Q: An exposed leucine sits among polar and charged neighbours on a helix of the target, the ribonuclease P protein component from Lutibacter. What does a nanobody need to bind there?

The target sequence is: MRSILGKEEKLKHRKLIEQLFKEGLRINSNGIQLVYLKIQHKGTFPIKVGFSVPKRIMKLAVDRNRLKRRMREVYRKNKHLFYKNISEQYIFMFIYTAKDELKYLEIEELILNLQLKFINKIEENEKKI

The starting nanobody is: QLQLQESGPGLVKPSETLSLTCTVSGGSVSALIVLWSWIRQPPGKGLEWIGHILEEGYILYNPSLKNRVTISVDTSKNQFSLKLSSVTAADTAVYYCARKDYDGDDSYSRGQGTLVTVSS

A: That leucine is Leu116, numbering each chain sequentially, and all three of the binder's CDR loops meet its helix. The structures and binding effects here are computed, so they are plausible estimates rather than measurements.

Q: True or false: L35Y, in the binder's CDR1, costs some binding.

A: True, predicted binding falls. Binder Leu35 only grazes target Leu116, and with tyrosine the nanobody has no reliable placement. The larger ring may not fit. The start remains the running best.

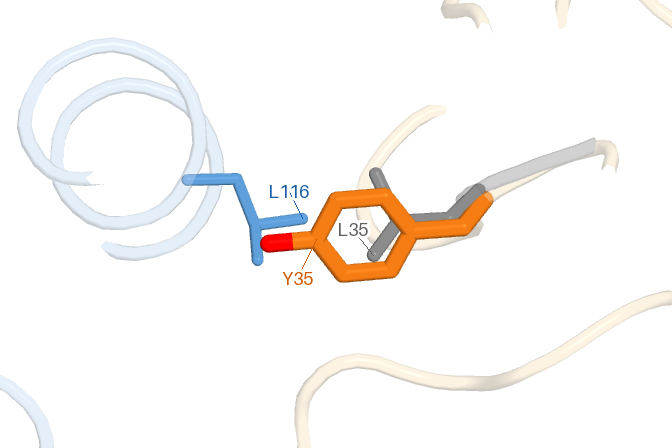
L35Y laid onto the earlier pose near target Leu116, with the old side chain gray, the new one orange and target residues blue. Each close-up shows one of several predicted models, with close polar atoms joined by dashes; some don't hold up in repeat predictions, and the text doesn't count them.

Q: The I33L+D103Y mutant and the running best bind about equally. True or false?

A: False, it is predicted to bind better and becomes the running best. In CDR1, Leu33 keeps isoleucine's contacts with target Leu112, Asn113 and Leu116 and adds Glu109. In CDR3, Asp103 has no lasting contact, whereas Tyr103 lies against target Leu81, Leu112 and Leu116 and hydrogen-bonds to Gln115 and the Leu112 backbone. Covering leucines with a ring plausibly helps, but neither edit is tested alone.

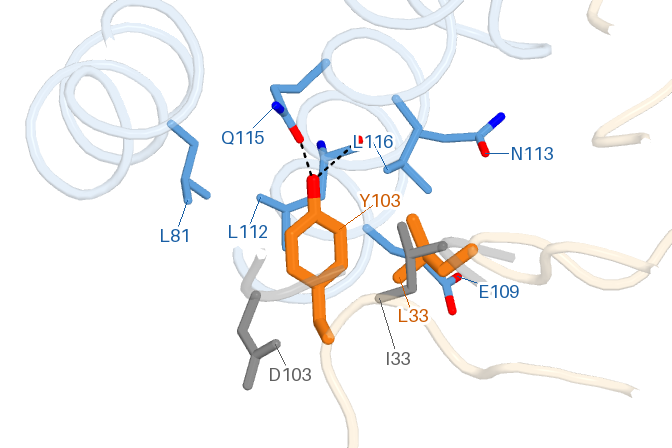
I33L+D103Y with target Leu81, Glu109, Leu112, Asn113, Gln115 and Leu116.

Q: Is L60N+Y102R likely to harm binding?

A: No, it is predicted to be neutral, and the pair is not kept. In CDR2, Leu60 rests against target Asn120, Glu123 and Glu124, while Asn60 instead hydrogen-bonds to Asn120. In CDR3, Arg102 touches target Leu116, as Tyr102 does. The new bond may offset the lost packing, though the edits could mask each other.

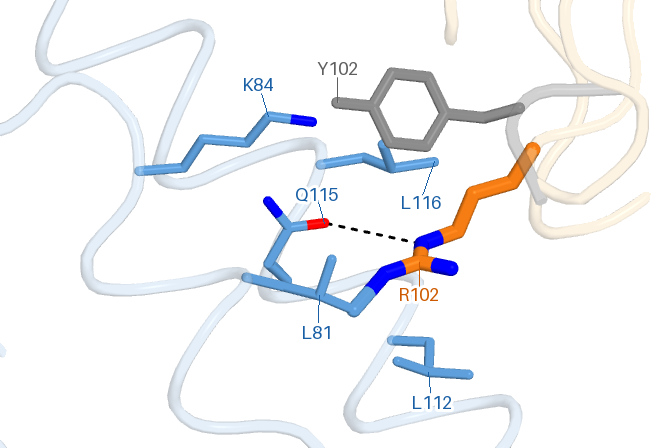
Y102R with target Leu81, Lys84, Leu112, Gln115 and Leu116.

Q: Does Y58N improve binding?

A: No, modelled binding is far worse. Tyr58 in CDR2 nestles against target Ile27, on a strand, and Lys117, Asn120 and Lys121, on the helix. The mutant finds no convincing pose, probably because asparagine cannot replace a broad ring against the isoleucine and the lysines' hydrocarbon stems.

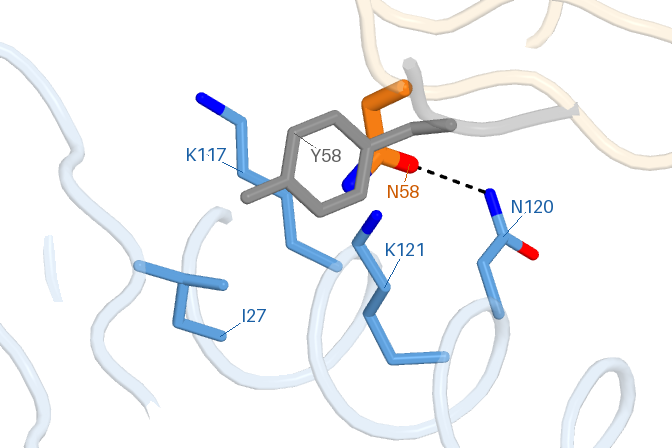
Y58N with target Ile27, Lys117, Asn120 and Lys121.

Q: With L33S, would the binder hold on more firmly?

A: No, about as firmly in the prediction, so Leu33 stays. Serine gives up the packing against target Glu109, Leu112, Asn113 and Leu116, but its backbone still hydrogen-bonds to Asn113. That suggests the main chain matters more here than side-chain bulk.

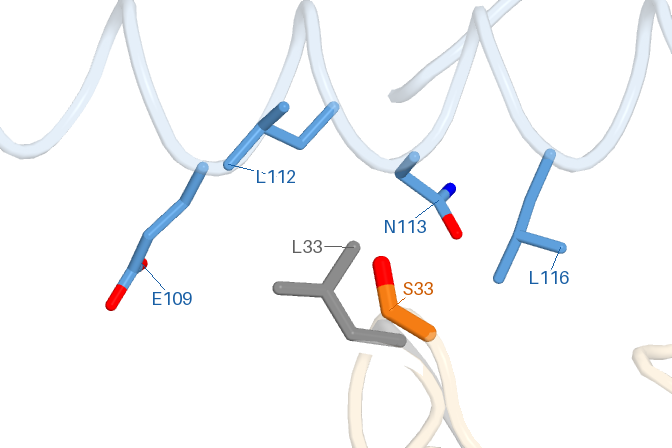
L33S with target Glu109, Leu112, Asn113 and Leu116.

Q: Assume L60Y is introduced. Is binding predicted to drop?

A: Yes, sharply. Binder Leu60 fits against target Asn120, Glu123 and Glu124, but with tyrosine no dependable complex emerges. A rigid ring may be too bulky for this stretch of helix.

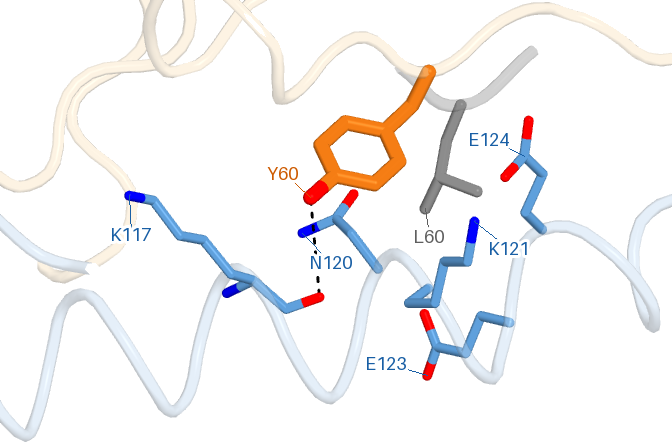
L60Y with target residues including Asn120, Glu123 and Glu124.

Q: True or false: E55R weakens the binder's hold.

A: True, and the predicted loss is large. Glu55 in CDR2 forms a salt bridge with target Lys117. Arginine would put like charges together, which probably explains why the mutant cannot be placed with confidence.

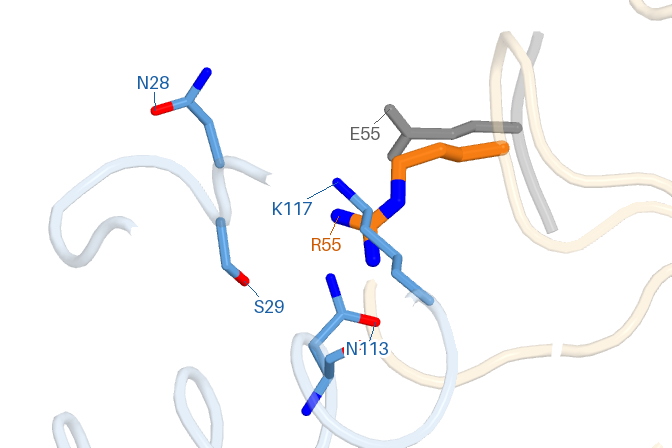
E55R laid onto the earlier pose, with target Asn28, Ser29, Asn113 and Lys117.

Q: Is it true that L33T+Y58I binds about as well as the running best?

A: No, it is expected to bind far worse. Binder Leu33 lies by target Asn113 and binder Tyr58 spans strand and helix, but the mutant's contacts are uncertain. Since serine is tolerated at 33 and asparagine is costly at 58, losing the ring is the likelier cause, though this pair cannot prove it.

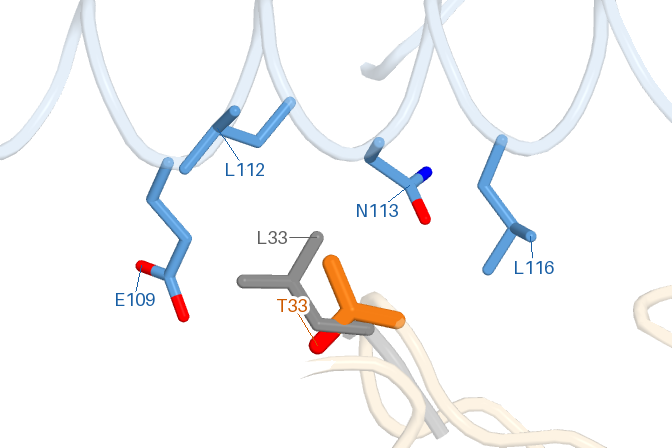
L33T with target Glu109, Leu112, Asn113 and Leu116.

Q: Is L60H likely to be harmful?

A: Yes, it is predicted to be very harmful. Leucine's fit against target Asn120, Glu123 and Glu124 gives way to an unsettled pose. Both rings tried at binder position 60 fare badly while asparagine is tolerated in a pair, so shape seems a likelier problem than polarity.

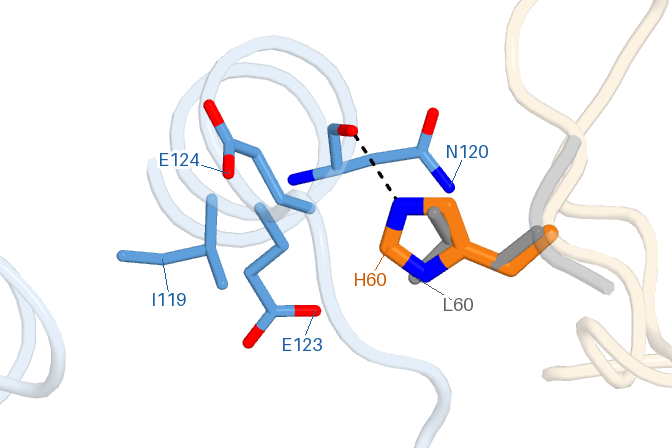
L60H with target Ile119, Asn120, Glu123 and Glu124.

Q: Does D105G improve binding?

A: Yes, computed binding improves, making this the running best. Neither aspartate nor glycine at this CDR3 position stays in touch with the target, and binder Leu33 loses its contact with target Leu116, so contacts do not explain the gain. Removing a charge or letting the loop bend more easily might.

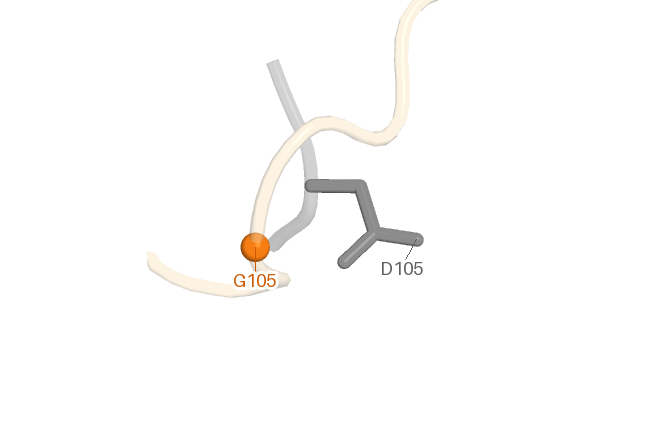
D105G, with no target residue near enough to draw.

Q: Would L32I give a firmer hold?

A: No, the predicted hold is about the same, and Leu32 stays. Either side chain at this CDR1 position leans on target Glu109 and Asn113, so the branching apparently matters little.

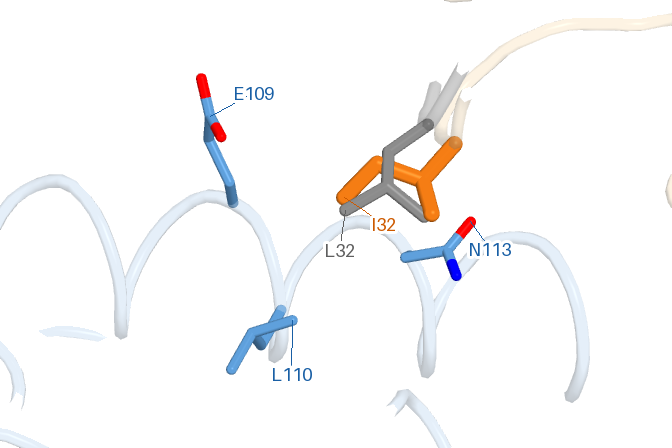
L32I with target Glu109, Leu110 and Asn113.

Q: Suppose Y102L is made. Is binding predicted to drop?

A: Yes, steeply. Leu102 still touches target Leu116, as the tyrosine does. However, binder Leu33 loses its backbone hydrogen bond to target Asn113 while regaining contact with Leu116. The CDR3 edit may shift how CDR1 sits, at a cost the restored packing does not repay.

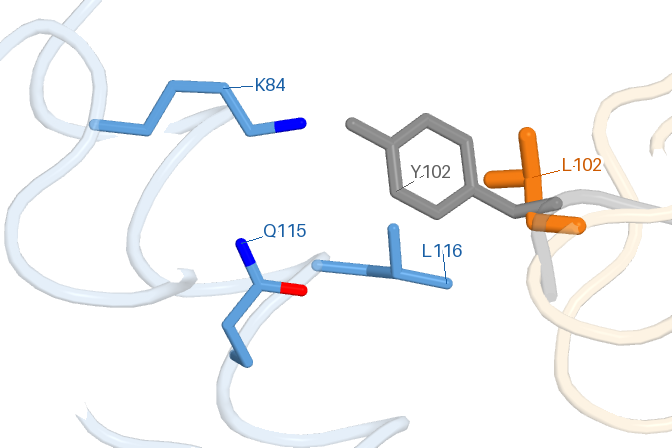
Y102L with target Lys84, Gln115 and Leu116.

Q: True or false: L32T+L33K costs binding.

A: True, predicted binding falls a long way. Together the two binder leucines cover target Glu109, Leu112 and Asn113, and the mutant has no trustworthy pose. Threonine offers less nonpolar surface, and lysine might bury a charge beside target Leu112. Either or both could be responsible.

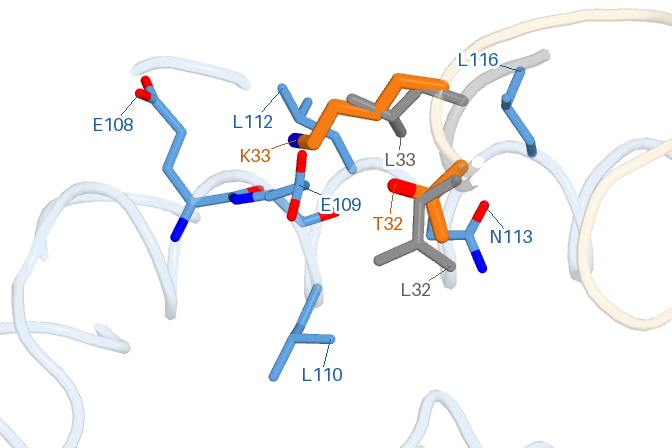
L32T+L33K laid onto the earlier pose, with target residues including Glu109, Leu112 and Asn113.

Q: The L54I mutant and the running best bind about equally. True or false?

A: False, it is modelled as binding better and becomes the running best. By this stage Leu54 in CDR2 touches only target Leu116, while Ile54 also reaches Lys117 and Asn120. Binder Leu35 now meets Leu116 too. In exchange, binder Leu33 leaves target Glu109, and binder Tyr58 and Leu60 stop packing against target Asn120. Branching nearer the backbone seems to seat the helix better.

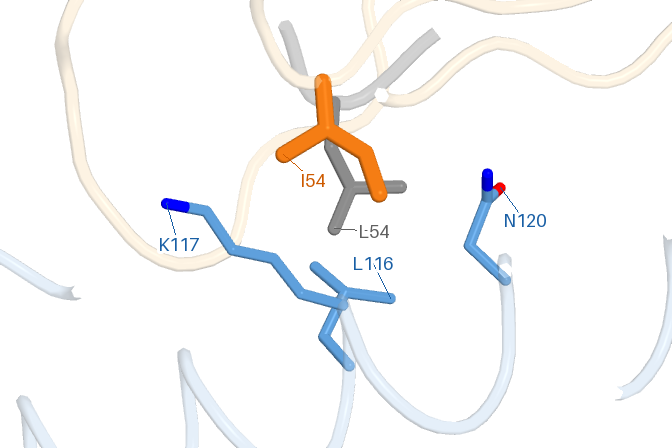
L54I with target Leu116, Lys117 and Asn120.

Q: Is I59T likely to be harmful?

A: No, the prediction is neutral, and Ile59 stays. Either residue at this CDR2 position hydrogen-bonds to target Asn120 through its own backbone, which presumably makes the side chain less important.

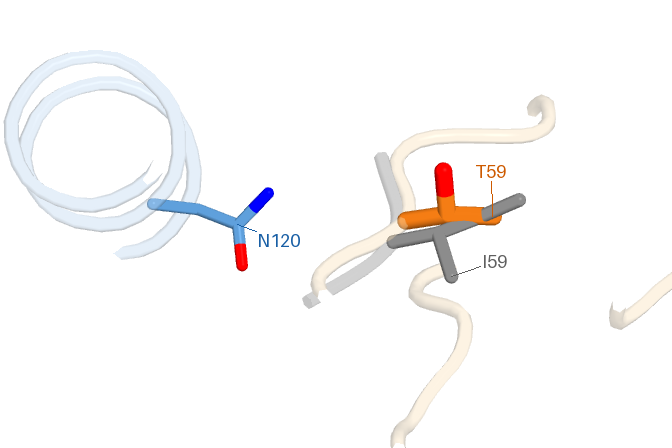
I59T with target Asn120.

Q: Which design is best overall?

A: The one carrying I33L+L54I+D103Y+D105G. It is predicted to bind far better than the start, with a confidently modelled interface.

Its sequence is: QLQLQESGPGLVKPSETLSLTCTVSGGSVSALLVLWSWIRQPPGKGLEWIGHIIEEGYILYNPSLKNRVTISVDTSKNQFSLKLSSVTAADTAVYYCARKDYYGGDSYSRGQGTLVTVSS

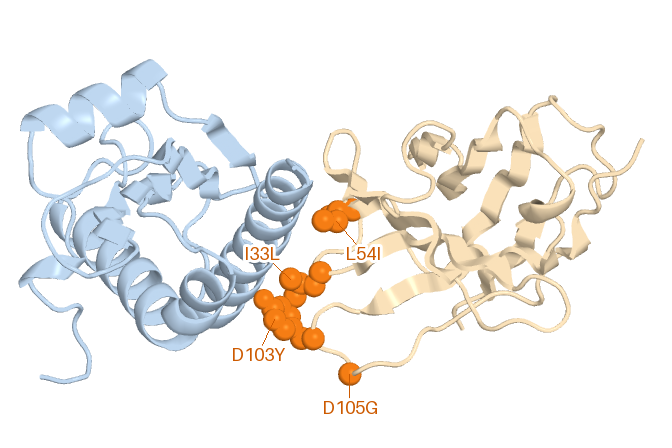
The final complex, with the target pale blue, the binder pale orange and side chains that differ from the start as orange spheres.

Q: What does this target want from a binder?

A: The predictions favor nonpolar cover for target Leu81, Leu112 and Leu116, supplied by binder Leu33, Leu35, Ile54, Tyr102 and Tyr103, with both tyrosines hydrogen-bonding to target Gln115. They also favor a ring at binder position 58, an acid at 55 facing target Lys117, leucine or isoleucine at 32, and glycine over aspartate at 105. The binder's backbone at 33, 57 and 59 anchors it to target Asn113, Lys121 and Asn120, respectively.

On the binder, they argue against rings at 35 and 60, a positive charge at 55, losing the ring at 58, leucine at 102, and threonine at 32 combined with lysine at 33.